# Mutating a minibinder against the regulatory protein RecX

Target, RecX from an Acidobacteriota bacterium: MTKSCYDKALELLARRAHSRFELQRKLAGRRYSPEEVEAALERVAGLGYLDDGQFARDFLRQRLARGPVGARRLRAELARRGVSAEDSQAALEELLPEDDREGAREAAAQWRRRSARSPSPSNAAALARFLERQGFSRRAIVSVLENEGEGDAELYD

Starting binder: DKIEKILEAIEKELKKIEELYKKIEENDDDYEEEFEYEDAIDESLVNIDGYIYQLKEALKKMQ

This is the structural model for those sequences.
């Protein structure tokens, strides 16, 4: 017995929220025709079951529960899932602390533990690049470098 | 040689990243698993950054 595209969409949404893009991609991957996918998306959207803003908030809550991540990385993760910049920004403003220094400090501590076993050099410039890649603010990165090892903040002159 | 080994390490990390993105796209509904893949991608990117640093140092020695 093959589920209709609409019934499959409802099944996926019952498990967790999805962005419109995420749901479209999953349905297309199950060999439903483009017409069936579009019709199902319109039906579930018309019922109010697609809300990219709410999806962004749900995603961030679960993502942040795993540990600190900076706003720029979280924005990239949401963008990959098709969330608009506007919805991403609104969710980040609601859920991410304005002051990200504590999160950056925790991330730095985790990175230092891992770097002890890495072939890469573990210095202030490498830490700064890591924290920037994680998406932490420049203020937070500078704060971590000043507090721990007044070292070479070559990335931040 | 040293430069070739560094480049091979970078290529290995890039292939790992490609595979991890594919796993994210194939994941139906498990946030936890997707977050594990996102973290693994970030770890590979950090490794690549380290290899680029090593490459720059090796190239300076050739000057």
């Amino acid at each position: 017995m093959t589920k209709s595209c609409y019934d499959k969409a409802l099944e996926l949404l019952a498990r967790r929220a999805h962005s419109r893009f995420e749901l479209q991609r999953k349905l297309a991957g199950r060999r439903y025709s483009p017409e069936e996918v579009e019709a199902a998306l319109e039906r579930v959207a018309g019922l109010g079951y697609l809300d990219d803003g709410q999806f962004a908030r749900d995603f961030l809550r679960q993502r942040l529960a795993r540990g600190p991540v900076g706003a720029r990385r979280l924005r990239a993760e949401l963008a990959r899932r098709g969330v608009s910049a506007e919805d991403s920004q609104a969710a980040l403003e609601e859920l991410l602390p304005e002051d990200d220094r504590e999160g950056a400090r925790e991330a730095a501590a985790q990175w230092r533990r891992r770097s002890a076993r890495s072939p890469s050099p573990s210095n202030a410039a490498a830490l700064a690049r890591f924290l920037e890649r994680q998406g932490f603010s420049r203020r937070a990165i500078v704060s971590v470098l000043e507090n721990e090892g007044e070292g070479d903040a070559e990335l931040y002159d | 040689d040293k430069i070739e080994k560094i480049l091979e390490a970078i290529e290995k990390e890039l292939k790992k990243i490609e595979e991890l993105y594919k796993k994210i796209e194939e994941n139906d509904d498990d946030y936890e698993e997707e977050f594990e893949y996102e973290d693994a991608i970030d770890e590979s990117l950090v490794n690549i950054d380290g290899y680029i640093y090593q490459l720059k140092e090796a190239l300076k020695k050739m000057q």

Every structure described here, and every gain, loss or tie, is a computed prediction rather than a measurement.

## Step 1: F35W

Binder F35, in the second helix, lies against target F59, Q62, R63 and R66. With tryptophan there, the design scores above the starting binder and becomes the parent sequence. W35 keeps the same neighbors, and its broader ring probably covers more of the phenyl ring and long side chains around it. Nearby, binder Y31 gains hydrogen bonds to target R16 and E22.

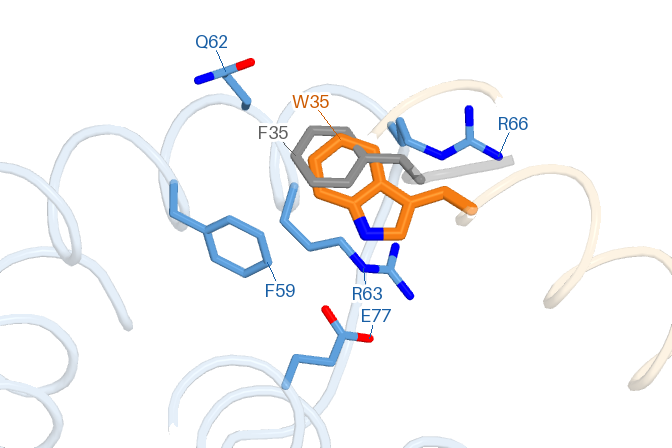
F35W beside target F59, Q62, R63, R66 and E77, with the old side chain gray, the new one orange and target residues blue. In every panel, a dashed line is a polar contact in that particular model; some don't hold up in repeat predictions, and the text doesn't count them.

## Step 2: E36K

Binder E36 only grazes target R66. The mutant scores level with the parent sequence and is not kept. Lysine is just as peripheral, which may explain why reversing the charge matters little.

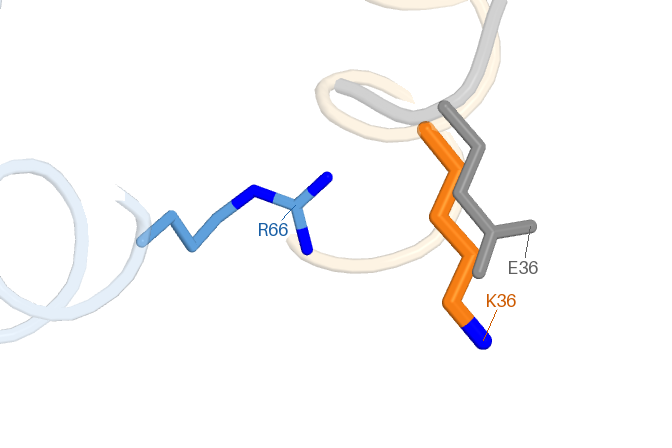
E36K near target R66.

## Step 3: W35S

Serine replaces the binder tryptophan resting on target F59, Q62, R63 and R66. The design scores far below the parent sequence and is dropped. No reliable binding pose emerges, suggesting that the interface depends on a large side chain here.

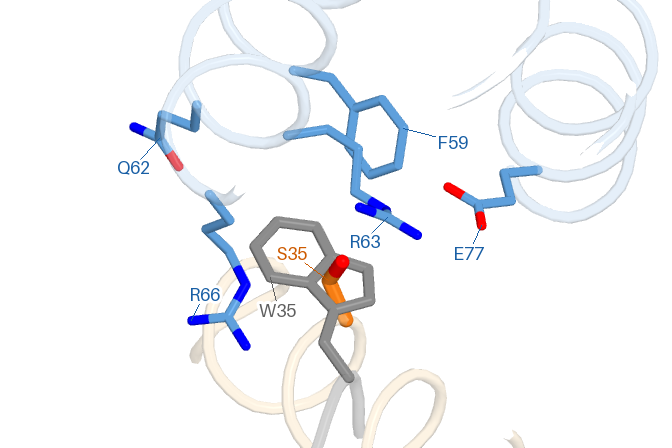
W35S with target F59, Q62, R63, R66 and E77.

## Step 4: W35Y and D39Q

Binder W35, on that same patch, becomes tyrosine, while D39, salt-bridged to target R66, becomes glutamine. Scoring far below the parent sequence, the pair is discarded. Again the binder cannot be placed reliably. The lost charge, the altered ring or both could be responsible.

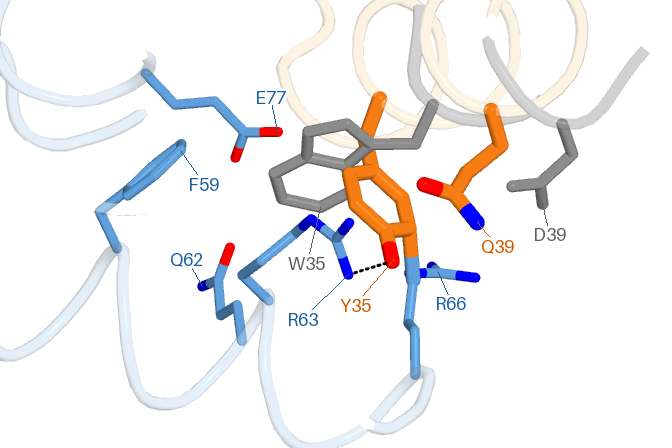
The W35Y and D39Q step, with target F59, Q62, R63, R66 and E77.

## Step 5: E43F

Binder E43, further along the second helix, has no lasting contact with the target. Phenylalanine scores above it and enters the parent sequence. The ring settles against target W111, R114 and F130, probably burying aromatic surface that glutamate left unused.

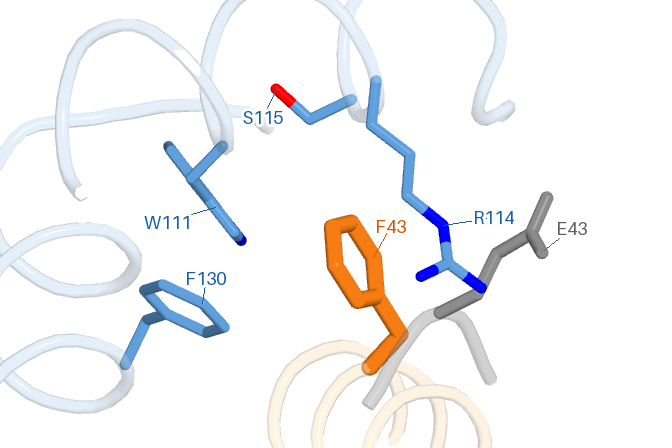
E43F with target W111, R114, S115 and F130.

## Step 6: V46I

Binder V46 touches target A126, R129 and F130. Isoleucine scores about the same, so valine stays. I46 meets target W111, R114 and F130, while binder F43 loses W111 and F130. The larger side chain seems to trade contacts with its neighbor for no net benefit.

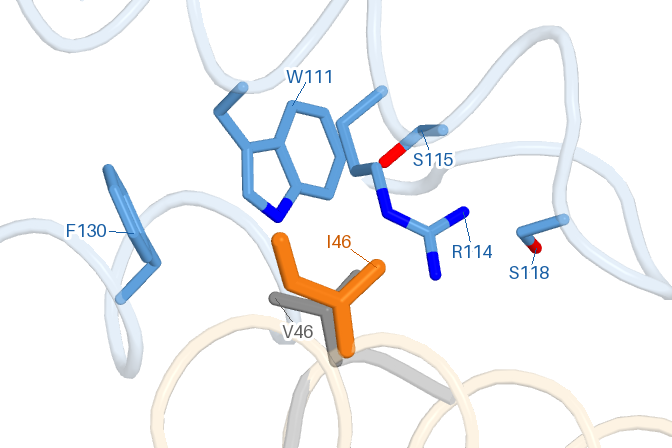
V46I with target W111, R114, S115, S118 and F130, the old binder overlaid on the new pose.

## Step 7: V46S and K61A

Binder V46, against target A126, R129 and F130, becomes serine, and K61, which has no steady target contact near the C-terminus, becomes alanine. Together they score above the parent sequence, and both are carried forward. S46 hydrogen-bonds to target W111 and R133, and binder D42 gains contacts with F130 and R133. A61 stays clear of the target. Serine is the likelier cause, though this step cannot separate the two.

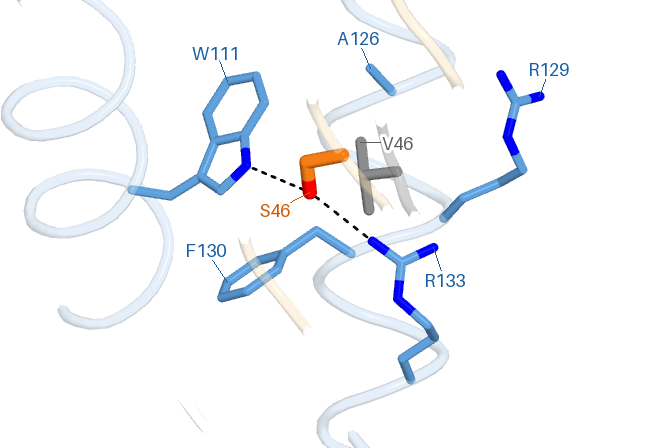
V46S with target W111, A126, R129, F130 and R133.

## Step 8: E32S and G50P

Binder E32 lies along target R66 and forms a salt bridge with it, while G50 brushes S120 and P121. The double mutant scores below the parent sequence and is set aside. S32 makes only a backbone hydrogen bond with R66, and P50 touches P121 and A126. Losing the ion pair and putting proline in a helix are both plausible costs.

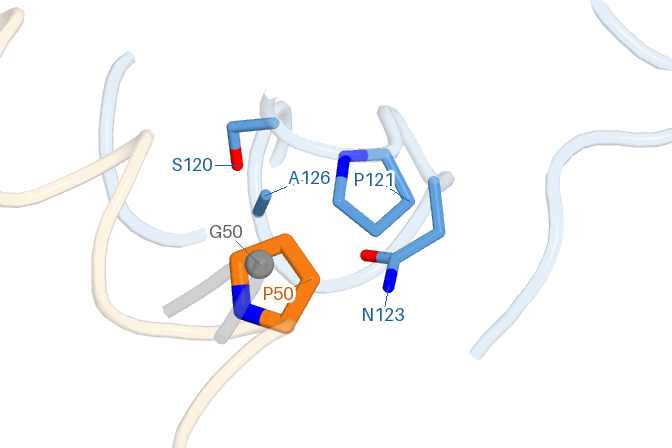
G50P with target S120, P121, N123 and A126.

## Step 9: S46V

Binder S46, hydrogen-bonded to target W111 and R133, reverts to valine while A61 remains. The reversion scores below the parent sequence, so serine stays. V46 returns to A126, R129 and F130, and binder D42 loses the contacts it had gained. This isolates a benefit from serine, probably because its small hydroxyl-bearing side chain can engage the indole and guanidinium groups.

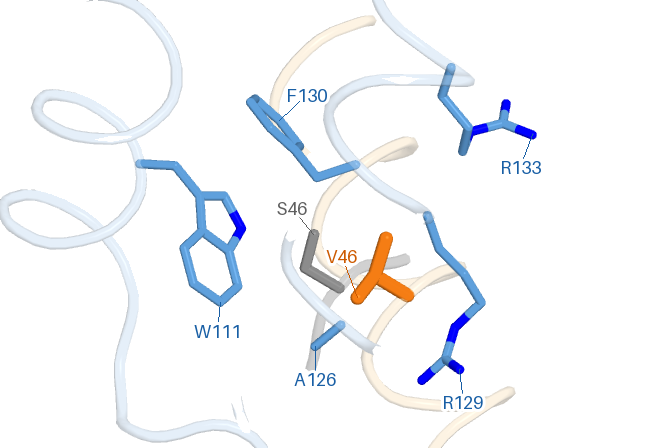
S46V with target W111, A126, R129, F130 and R133.

## Step 10: L14K

Binder L14, in the first helix, makes no steady target contact. Lysine scores on a par with it and is not adopted. K14 also stays off the interface, consistent with the neutral result.

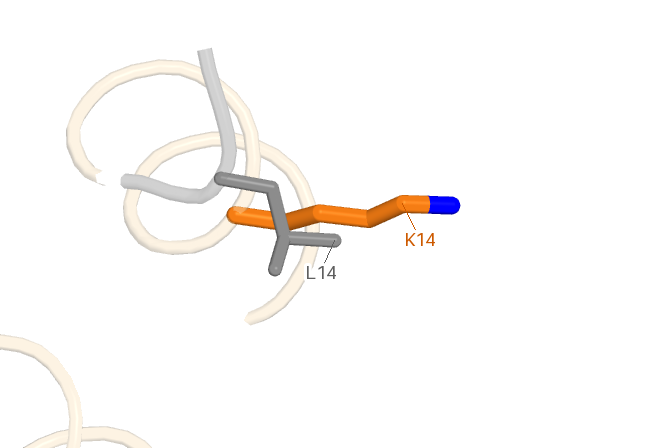
L14K, with no target residue close enough to draw.

## Step 11: Y31V and S46F

Binder Y31 hydrogen-bonds to target R16 and E22 and nestles against R16, F55, F59 and R81, while S46 bonds to W111 and R133. With valine and phenylalanine in their places, the design scores far below the parent sequence and is dropped. V31 retains only R16, and F46 only W111. Both sites lose their hydrogen bonds, so the cost cannot be assigned to either alone.

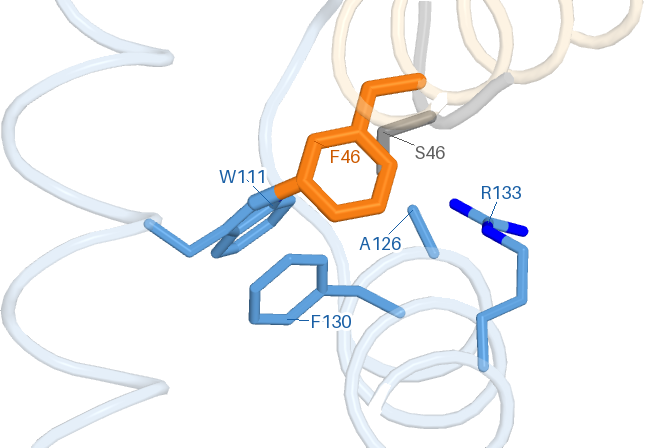
S46F with target W111, A126, F130 and R133.

## Step 12: Y53T

Binder Y53 makes glancing contact with target N123. The scores show no real difference with threonine, and tyrosine remains. T53 forms a hydrogen bond to N123, but at the edge of the interface such a bond may merely replace one to water.

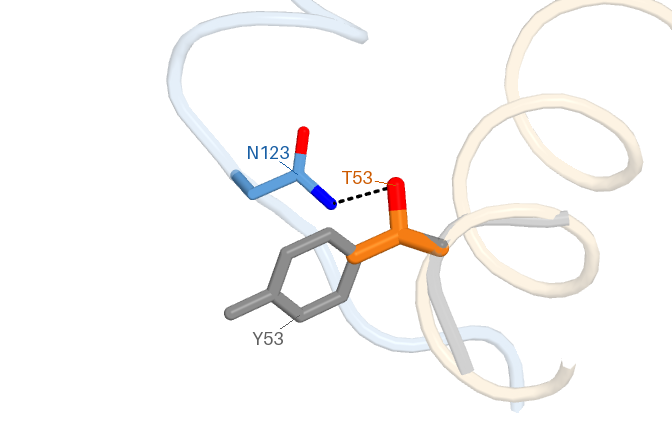
Y53T near target N123.

## Step 13: Y31K and S46V

Lysine replaces binder Y31 among target R16, E22, F55, F59 and R81, and valine replaces S46 beside W111 and R133. This combination scores far below the parent sequence and is not kept. K31 gives up the aromatic contacts and hydrogen bonds and brings a positive charge close to R16, while V46 lies on A126, F130 and R133. Since S46V alone costs less, Y31K probably adds a penalty of its own.

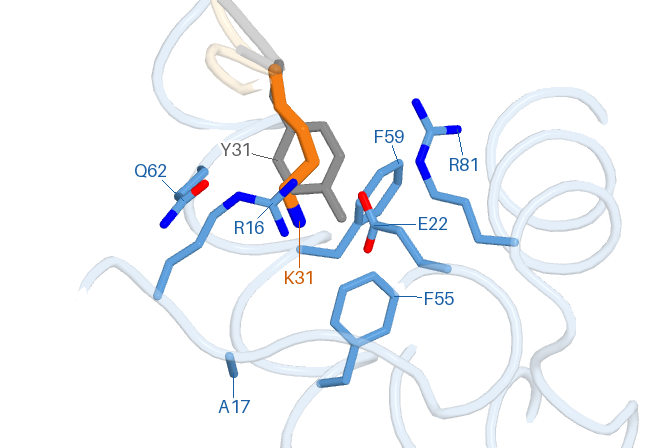
Y31K with target R16, A17, E22, F55, F59, Q62 and R81.

## Step 14: N47D

Binder N47 sits against a target loop, with a hydrogen bond to S118 and a backbone hydrogen bond with S120. Aspartate scores above asparagine and joins the parent sequence. D47 preserves those bonds and adds a salt bridge to target R114, while binder D42 gains one to R133. Nearly the same shape with a complementary charge is the likely advantage.

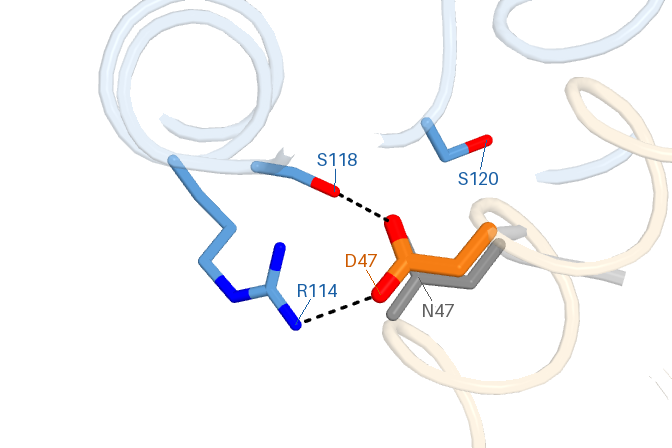
N47D with target R114, S118 and S120.

## Step 15: K16I

Binder K16, in the first helix, lies near the like charge of target R114. Isoleucine scores even with the parent sequence, which stays unchanged. I16 has no steady target contact, and any repulsion it relieves appears to be minor.

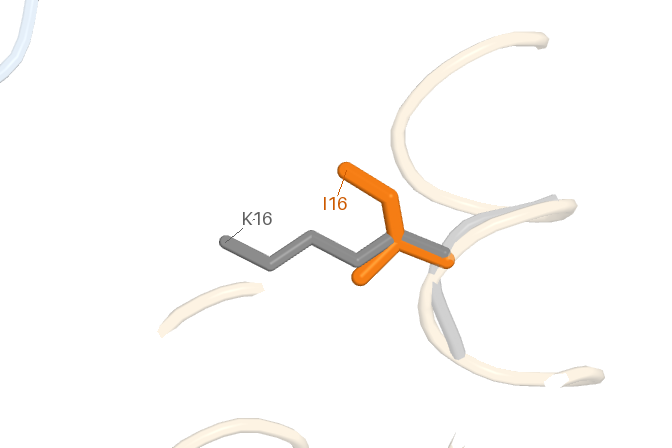
K16I, with no target residue near enough to show.

## Step 16: D42K

Binder D42 forms salt bridges with target R73 and R133, hydrogen-bonds to Q134 and touches F130. The lysine mutant scores below the parent sequence and is discarded. K42 still lies against R73, F130 and R133, but the salt bridges are gone, as is the bond from binder S46 to R133. A positive charge between arginines is probably a poor match.

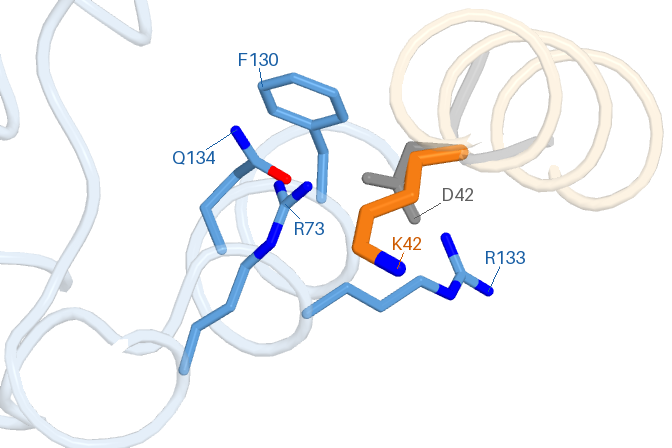
D42K with target R73, F130, R133 and Q134.

## Step 17: D49N

Binder D49 rests on target A126 and pairs with R129 and R133. Asparagine scores below it, so aspartate is retained. N49 keeps only the A126 contact, and binder S46 again loses its bond to R133. With shape almost unchanged, the missing charge is the likely cause.

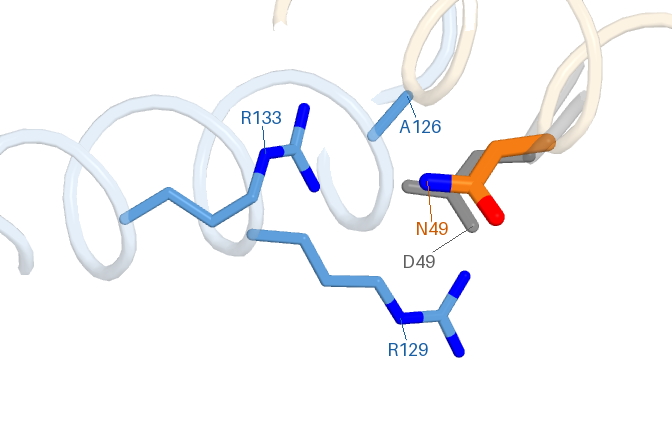
D49N with target A126, R129 and R133.

## Step 18: A40N

Binder A40 has no consistent target partner. The mutant scores much like the parent sequence and is not carried forward. N40 just reaches target R114, and binder E36 gains a salt bridge to R66, but neither brings an evident benefit.

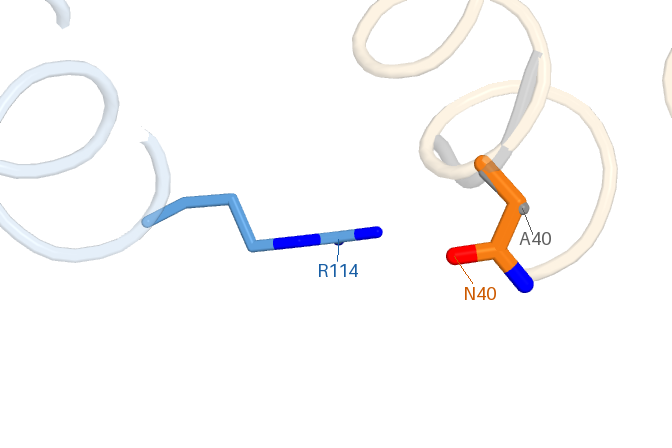
A40N near target R114.

## Step 19: L45Q and Y51I

Binder L45 leans on target R133, and Y51 lies on S120, with which it shares a backbone hydrogen bond. The double mutant scores far below the parent sequence and is dropped. Q45 keeps contact with R133 and hydrogen-bonds to it, but I51 leaves the target. Binder D42 loses its salt bridge to R133, and D47 its bond with S120. Either mutation could have unsettled this network.

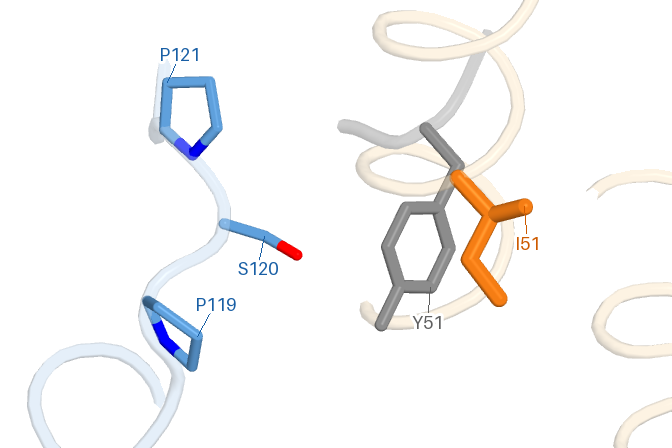
Y51I with target P119, S120 and P121.

## The resulting binder

The best design is the parent sequence from step 14, carrying F35W, E43F, V46S, N47D and K61A. It scores far above the starting binder, and its interface is predicted with confidence.

Final binder: DKIEKILEAIEKELKKIEELYKKIEENDDDYEEEWEYEDAIDFSLSDIDGYIYQLKEALKAMQ

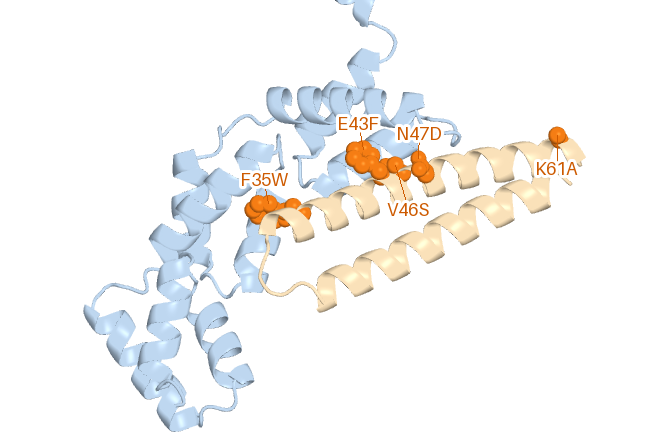
The final complex, with the target pale blue, the binder pale orange and the side chains that differ from the start as orange spheres.

## What RecX wants from a binder

The predictions favor an acidic helix with aromatic side chains over the target's aromatic patches. Binder position 35 needs a large ring beside target F59, with tryptophan the best of those tried. Position 43 benefits from phenylalanine against target W111 and F130. Position 31 appears to want tyrosine, for its ring and its hydrogen bonds, although it was changed only alongside position 46.

Around these rings, the predictions favor carboxylates facing target arginines: binder D42 with R73 and R133, D47 with R114, and D49 with R129 and R133. Position 46 does best with a small hydrogen-bonding serine. Binder E32, D39, L45, G50 and Y51 are prudent to keep, though each was replaced only in a double mutant.

The changes to avoid are shrinking position 35, neutralizing or reversing the paired aspartates, and making position 46 hydrophobic. The mutations tried at peripheral positions 14, 16, 36, 40 and 53 make little predicted difference, even when they add a contact.